Biochemist: The target is late endosomal/lysosomal adaptor and MAPK and MTOR activator 5, from Galdieria.

Target sequence: MENSIAKVLEQLANEPKVKGFLVTDWEGLCIASRGVAPSQSAGWITSLAEASLMLRKDMKTENKDPPFIQVDLDKYVVAVRPMESVILAVYRETDGKQ

Starting nanobody, numbered sequentially along the chain: QVQLQESGGGLVQPGGSLRLSCAASGSIRSFLGVGWYRQPPGKQREWVATIYSSGNTQYADSVKGRFAISRDNAKNTVYLQMNDLKPEDTAVYYCNAMTFYEDSWGQGTQVTVSS

Predicted complex (target, then binder):
Amino acid sequence: MENSIAKVLEQLANEPKVKGFLVTDWEGLCIASRGVAPSQSAGWITSLAEASLMLRKDMKTENKDPPFIQVDLDKYVVAVRPMESVILAVYRETDGKQ
Amino acid sequence: QVQLQESGGGLVQPGGSLRLSCAASGSIRSFLGVGWYRQPPGKQREWVATIYSSGNTQYADSVKGRFAISRDNAKNTVYLQMNDLKPEDTAVYYCNAMTFYEDSWGQGTQVTVSS
Repeated sequence: MENSIAKVLEQLANEPKVKGFLVTDWEGLCIASRGVAPSQSAGWITSLAEASLMLRKDMKTENKDPPFIQVDLDKYVVAVRPMESVILAVYRETDGKQ
Repeated sequence: QVQLQESGGGLVQPGGSLRLSCAASGSIRSFLGVGWYRQPPGKQREWVATIYSSGNTQYADSVKGRFAISRDNAKNTVYLQMNDLKPEDTAVYYCNAMTFYEDSWGQGTQVTVSS
């Protein structure tokens, strides 16, 4: 695990609303999972990241930053961040706002 | 830099089949996905199909059920099997390899469907 991803994961573990995270590679393999993040979701998380890159490509955006995906699942928001070698999904508990 | 070389294009009658190949000169492991695009005469390049490093595949609606994309990692090659070809499939077909930062493109291969 690279120093930068390890540092990010350590910082996430200190956030009170973060209840889990999942790290996958681009082949869909779960590299790490913690808390409420099911390791079996690695394929779903990878598919979201794949689709987001194709959407960016199709829209001809001038913004070159990686796409960022949020999926609002009521009690949790799942934030998916594609990175060069891995995909990070963070599961944050909401305040119950709906 | 990785180079992509397409092959397998040609002239075929409607209803016929062709298999396109895209061979990579370097490691295919650096790609998040490899796909095919096509440019019909006088039109913009359009997406056809993609196979991701995960093994997931996606197809444009116009080719679903007729085209099949596959890969052979040992040969660093991606294939596009095109069945039940129609005149509207006439185009230059380009291989595209997607990385996190940038894409690589092949030179293109001509497919002509005409009686």

Structural biologist: All structures, and all verdicts on whether binding rises, falls or holds, are computed rather than measured.

Biochemist: The first round makes T50E and N56Y in the binder's CDR2. T50 grazes target M54, while N56 hydrogen-bonds to target S47 and E50. Does the pair weaken or strengthen the predicted grip?

Structural biologist: It weakens the predicted grip greatly, and no reliable bound arrangement emerges. Tyrosine may disrupt the asparagine's hydrogen bonds, and the new glutamate may be repelled by target E50, but their effects can't be separated.

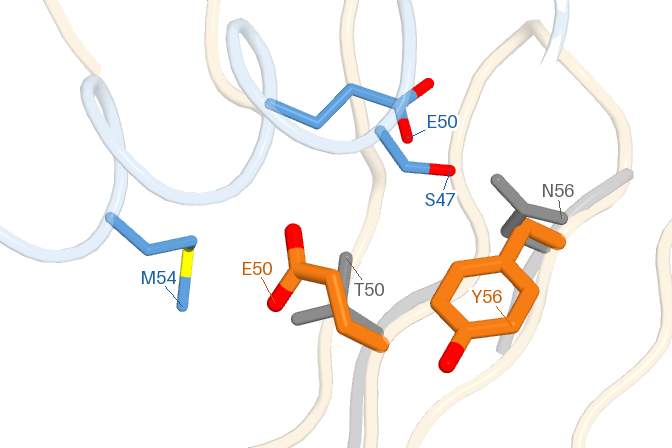
Binder substitutions T50E and N56Y, with old side chains gray, new ones orange, and target S47, E50 and M54 blue. The close-ups each come from a single predicted structure, whose polar contacts are dashed; some don't hold up in repeat predictions, and the text doesn't count them.

Biochemist: Binder S53, also in CDR2, just brushes target W26 and E27. What's the likely effect of S53T?

Structural biologist: Likely no real change. Threonine rests against target E27, but its extra methyl group seems to add little. The starting design remains the parent sequence.

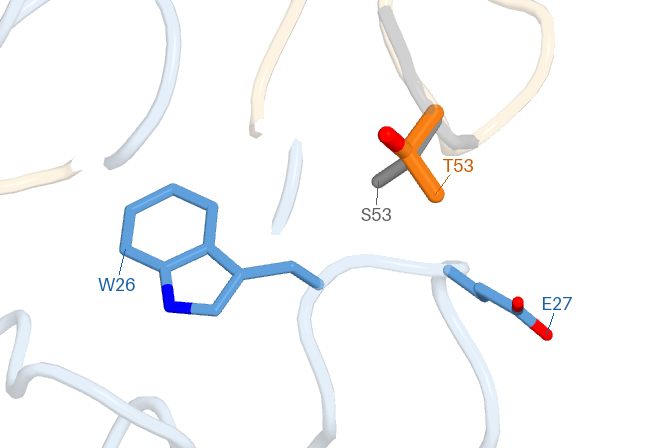
Binder S53T beside target W26 and E27.

Biochemist: In the binder, L32 of CDR1 lies against target W26, and T99 of CDR3 has no lasting target contact. After L32K and T99L, how well should it bind?

Structural biologist: Better than before, by prediction, so both enter the parent sequence. K32 keeps target W26, adds L53 and hydrogen-bonds to the E84 backbone, while L99 still lacks a steady partner. Binder S53 and M98 now pack against target W26 and L53 respectively, though binder Y37 and Y101 lose hydrogen bonds to target K57 and E84. Lysine plausibly helps by combining a nonpolar stem with a polar tip, but L99 could contribute indirectly.

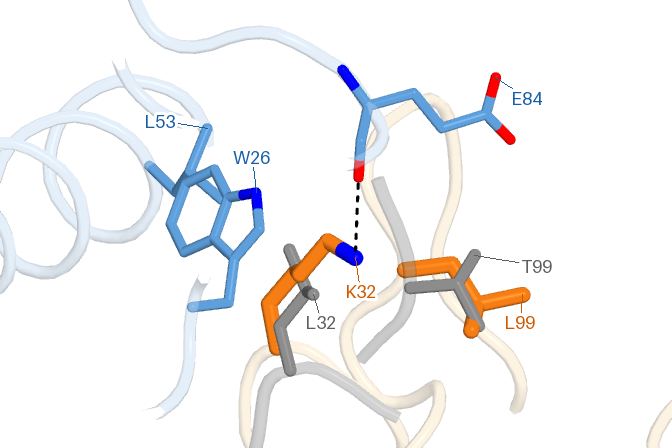
Binder L32K and T99L with target W26, L53 and E84.

Biochemist: Binder S53 now leans on target W26. In CDR3, F100 nestles among target W26, L53, P66, P82, M83 and E84, its backbone hydrogen-bonded to R56. Do S53L and F100L undermine what the parent sequence does well?

Structural biologist: No, the variant is predicted to keep pace, and isn't adopted. The leucine at binder position 53 touches target W26 and E27. L100 loses target W26 and L53 but keeps the rest. New contacts, including a salt bridge from binder K32 to target E84, may offset losing the ring.

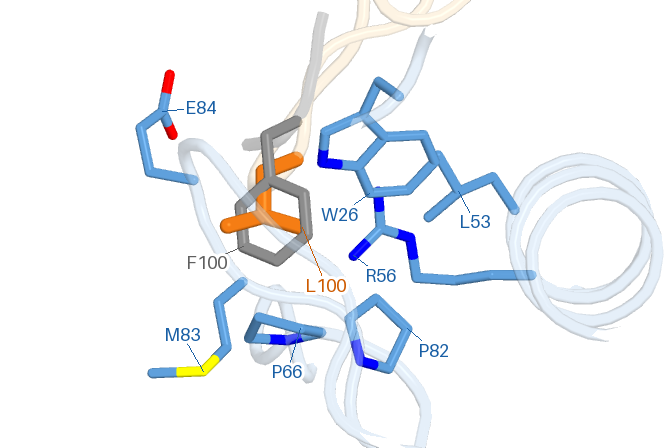
Binder F100L among target W26, L53, R56, P66, P82, M83 and E84.

Biochemist: This round pairs M98V with F100R. Binder M98 sits against target L53 and M54, and F100 occupies that largely nonpolar patch. Is predicted binding unchanged?

Structural biologist: No, predicted binding drops sharply, with no trustworthy placement of the binder. Arginine may bring charge where a hydrophobic group fits, and valine may lack methionine's reach. Either could be responsible.

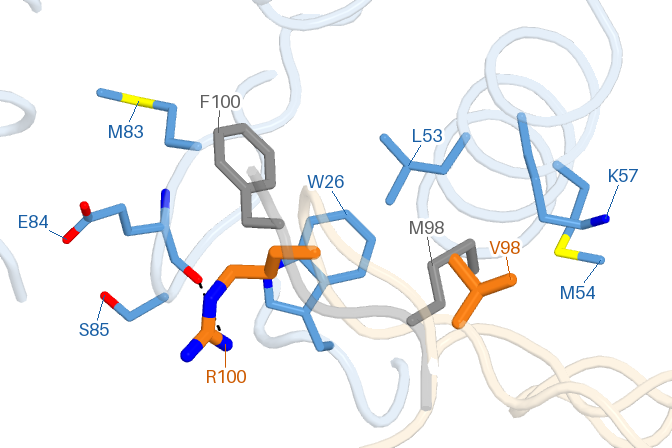
Binder M98V and F100R near target W26, L53, M54, M83 and E84.

Biochemist: Binder S54 in CDR2 shares a backbone-to-backbone hydrogen bond with target W26, touches E27 and hydrogen-bonds to E50. Would ordering S54E give me a better binder?

Structural biologist: No, a far worse one is predicted, and the complex can't be modelled with confidence. I infer that glutamate is too bulky for this snug site and is repelled by the target's acidic E27 and E50.

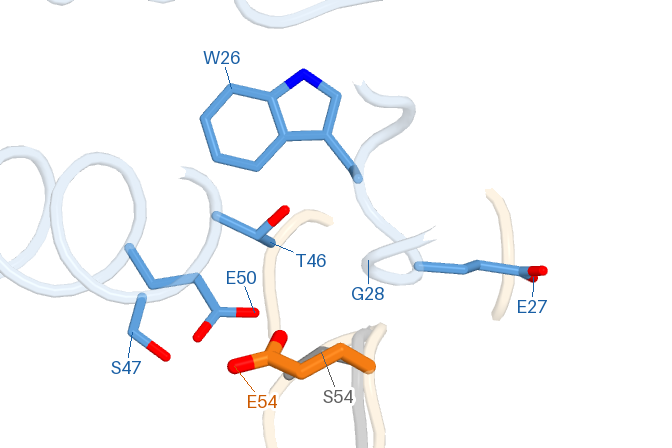
Binder S54E laid onto the parent's pose, near target W26, E27 and E50.

Biochemist: Next come S53T and D103E. Binder S53 contacts target W26, and D103 in CDR3 both packs and forms a salt bridge with target K57. Is the grip weaker or stronger?

Structural biologist: Neither, the modelled grip is essentially unchanged, so the parent sequence stays. T53 only skims target W26 and E27. E103 preserves the salt bridge, suggesting that either acidic side chain can reach the flexible lysine.

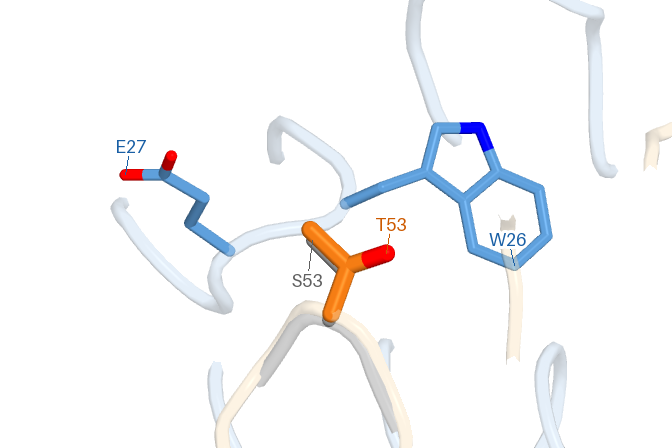
Binder S53T with target W26 and E27.

Biochemist: Binder Y101 in CDR3 rests on target E84. What's the likely effect of Y101N?

Structural biologist: No real change is expected, and tyrosine stays. N101 gives up that packing and hydrogen-bonds to target R56, apparently an even trade. The ring seems dispensable here.

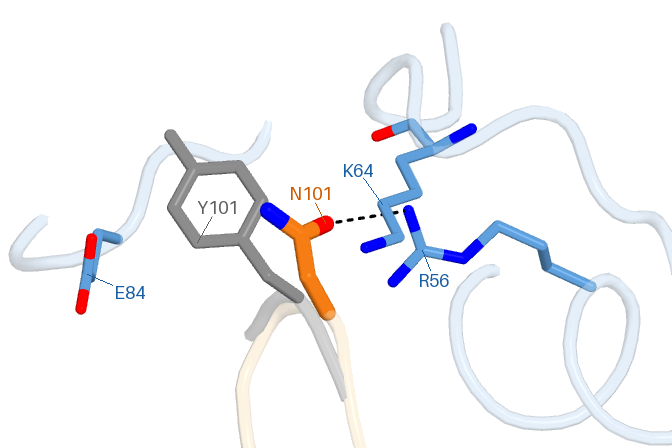
Binder Y101N with target R56, K64 and E84.

Biochemist: Binder K32 touches target W26 and L53 and bonds to the E84 backbone, while binder S53 also meets W26. How well should the design bind after K32W and S53T?

Structural biologist: Less well than before, the predictions say. W32 contacts target W26, L53 and M54 but lacks the E84 bond, and T53 touches target W26 and E27. Binder M98 and F100 both lose target L53, perhaps crowded out by the indole. Since S53T made little difference earlier, suspicion falls on tryptophan, although it isn't tested alone.

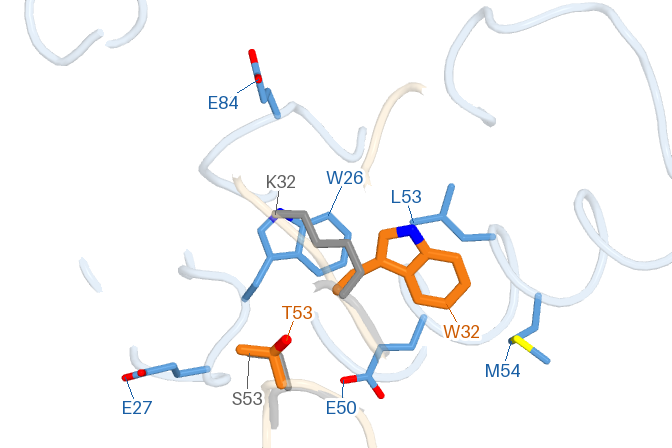
Binder K32W and S53T near target W26, E27, L53, M54 and E84.

Biochemist: Binder Y52 in CDR2 lies across E50 and M54 on a target helix. Does Y52F undermine what the parent sequence does well?

Structural biologist: No, it builds on it: predicted binding improves, and F52 joins the parent sequence. The ring keeps both partners, and binder D103 loses its packing on target K57, so the contacts don't explain the gain. Possibly tyrosine's hydroxyl was shedding water without earning a hydrogen bond in return.

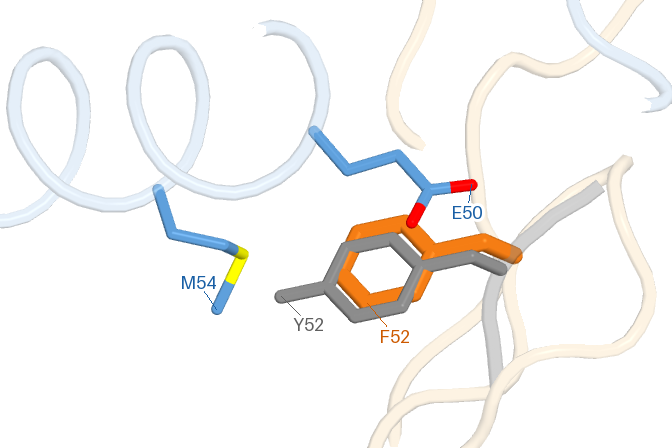
Binder Y52F beside target E50 and M54.

Biochemist: Binder T50 only just reaches target M54, and binder S53 sits on target W26. Do T50P and S53N leave binding unchanged?

Structural biologist: No, computed binding goes down. P50 packs against target M54 and binder Y37 regains its hydrogen bond to target K57, but N53 merely brushes target W26 and E27. The looser contact there, or backbone strain from proline, might outweigh those gains.

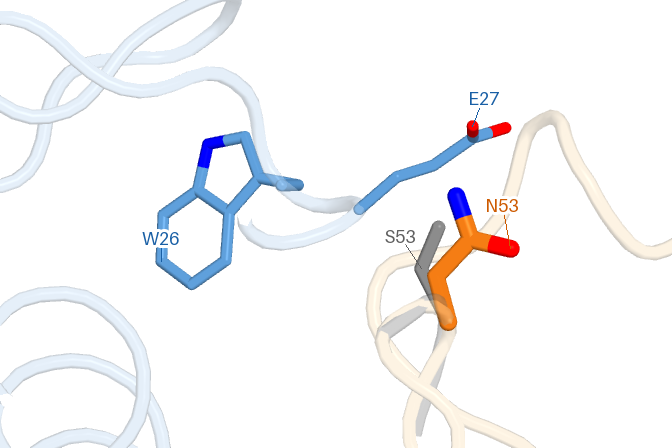
Binder S53N next to target W26 and E27.

Biochemist: In the binder's CDR3, N96 hydrogen-bonds to target K57, and M98 covers target L53 and M54. Would ordering N96V with M98I give me a better binder?

Structural biologist: No, it's expected to be worse. V96 scarcely reaches target K57, and I98 keeps only a glancing contact with target M54. Valine's side chain can't accept a hydrogen bond, and isoleucine is shorter and stiffer than methionine, so both substitutions may cost something.

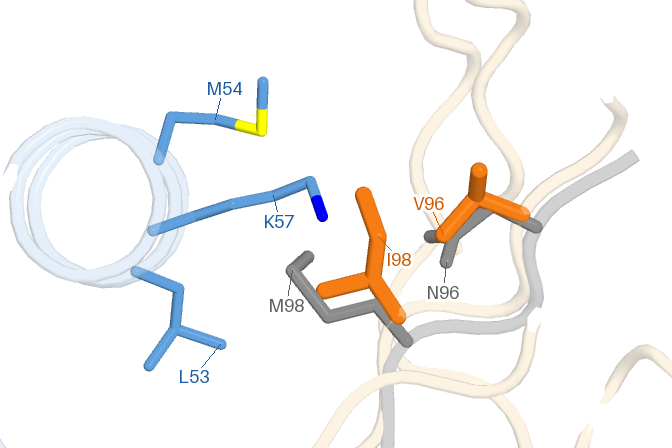
Binder N96V and M98I with target L53, M54 and K57.

Biochemist: Now K32V and N56S. Binder K32 engages target W26, L53 and the E84 backbone, and binder N56 bonds to target S47 and E50. Do they weaken or strengthen the grip?

Structural biologist: They weaken the predicted grip. V32 retains target W26 and L53 without the E84 bond, while S56 loses both hydrogen bonds and just grazes target E50. The shorter side chains probably can't maintain the polar links, though I can't apportion the loss.

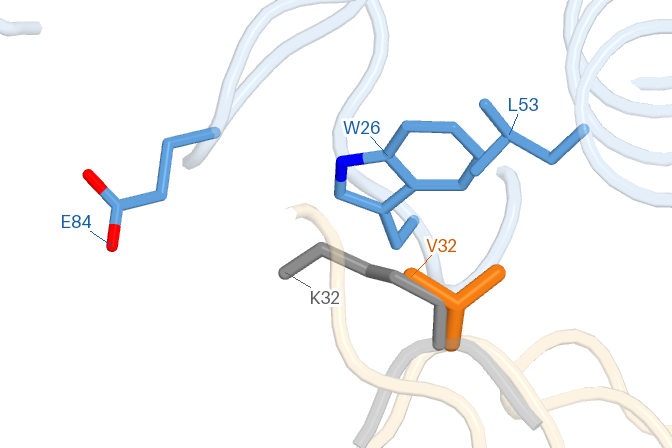
Binder K32V with target W26, L53 and E84.

Biochemist: Binder S54 holds target W26, E27 and E50, and binder F100 fills the patch around target P66 and P82. What's the likely effect of S54H with F100A?

Structural biologist: A large loss in predicted binding. H54 still bonds to target E50 but loses W26 and E27, and nearby binder N56 loses both its hydrogen bonds. A100 keeps only the backbone bond to target R56. Neighbours pick up some contacts, but histidine probably displaces CDR2 while alanine leaves the patch empty.

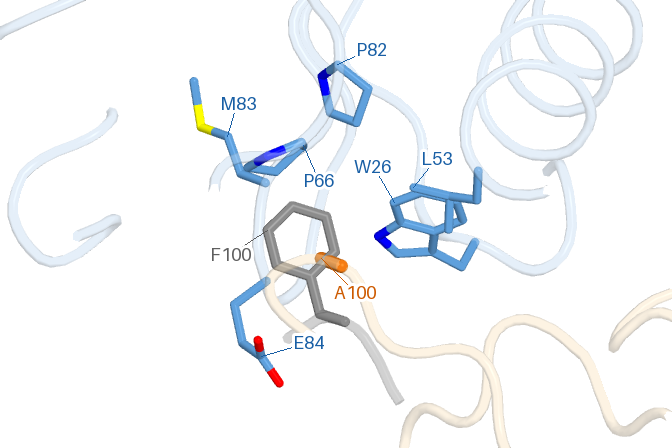
Binder F100A among target W26, L53, P66, P82, M83 and E84.

Biochemist: Binder R29 in CDR1 makes only faint contact with target E27. After R29S, how well should the design bind?

Structural biologist: About as well as before, by prediction, so arginine stays. Serine's contact with target E27 is equally faint. Despite the opposite charges, that arginine apparently contributes little.

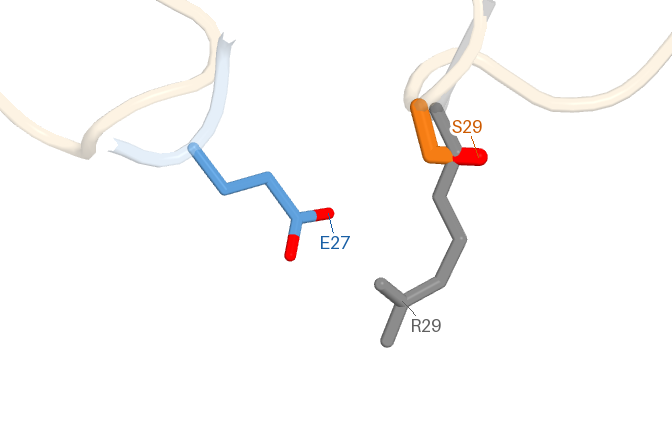
Binder R29S near target E27.

Biochemist: Binder F52 rests on target E50 and M54, and binder N96 bonds to target K57. Do F52R and N96T undermine the parent sequence?

Structural biologist: Yes, predicted binding suffers badly, and no dependable complex emerges. Arginine might seem a match for target E50, but probably replaces the ring poorly against M54. Threonine may also miss target K57, so neither takes sole blame.

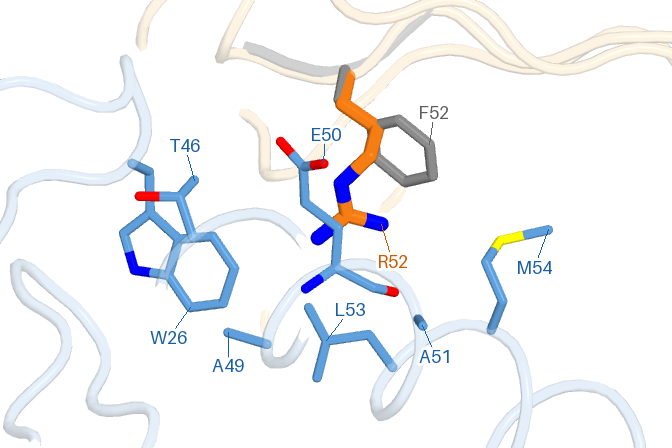
Binder F52R laid onto the parent's pose, near target E50, L53 and M54.

Biochemist: Binder F100 still touches target W26, L53, P66, P82, M83 and E84, with its backbone bonded to R56. Does F100L alone leave binding unchanged?

Structural biologist: Yes, computed binding is about the same, and phenylalanine stays. Leucine again loses only target W26 and L53. Binder K32 gains a salt bridge to target E84, and binder Y101 reaches target P66, which may compensate.

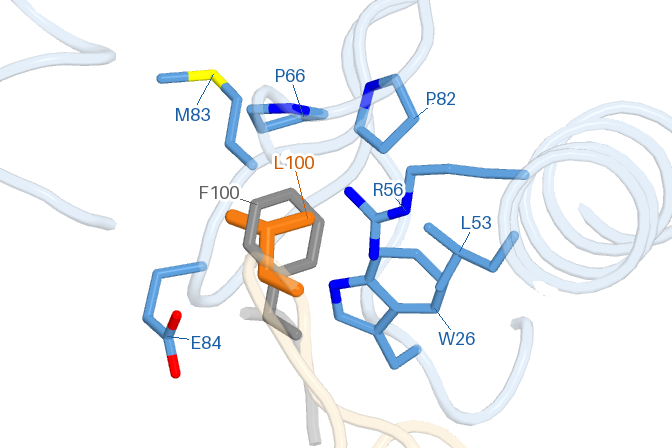
Binder F100L with target W26, L53, R56, P66, P82, M83 and E84.

Biochemist: Which design comes out best overall?

Structural biologist: The one carrying L32K, Y52F and T99L. It is predicted to bind far better than the start, with a confidently modelled interface.

Final sequence: QVQLQESGGGLVQPGGSLRLSCAASGSIRSFKGVGWYRQPPGKQREWVATIFSSGNTQYADSVKGRFAISRDNAKNTVYLQMNDLKPEDTAVYYCNAMLFYEDSWGQGTQVTVSS

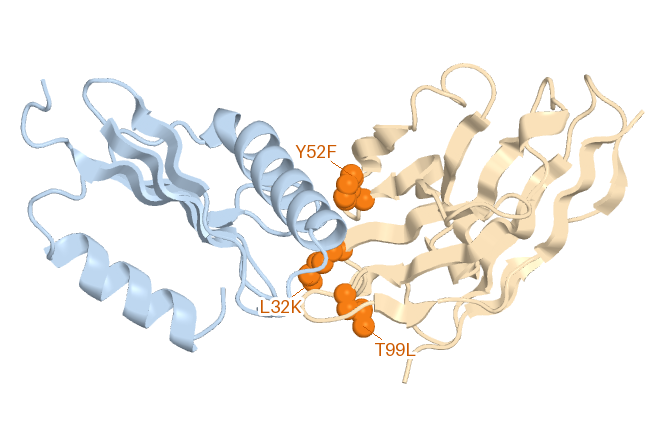
The final complex, with the target pale blue, the binder pale orange, and binder K32, F52 and L99 as orange spheres.

Biochemist: So what does this target want from a binder?

Structural biologist: The predictions favor nonpolar cover for target L53 and M54, supplied by binder F52, M98 and framework W47, with phenylalanine preferred to tyrosine at 52. Binder position 100 suits a sizeable hydrophobic residue, phenylalanine or leucine, against target P66, P82 and M83. At binder position 32, the favored designs carry lysine, which spans target W26 and the E84 backbone, though its gain comes paired with L99.

They also favor compact polar residues, binder S54 and N56, around target E50, and binder N96 plus an acid at 103 facing target K57. Binder positions 29, 53 and 101 tolerate some change without benefit.

The clearest thing to avoid is glutamate at binder position 54. With less certainty, because the substitutions come in pairs, the predictions also disfavor arginine at 52 or 100, alanine at 100, histidine at 54, glutamate or proline at 50, tryptophan or valine at 32, valine or isoleucine at 98, and replacing N56 or N96.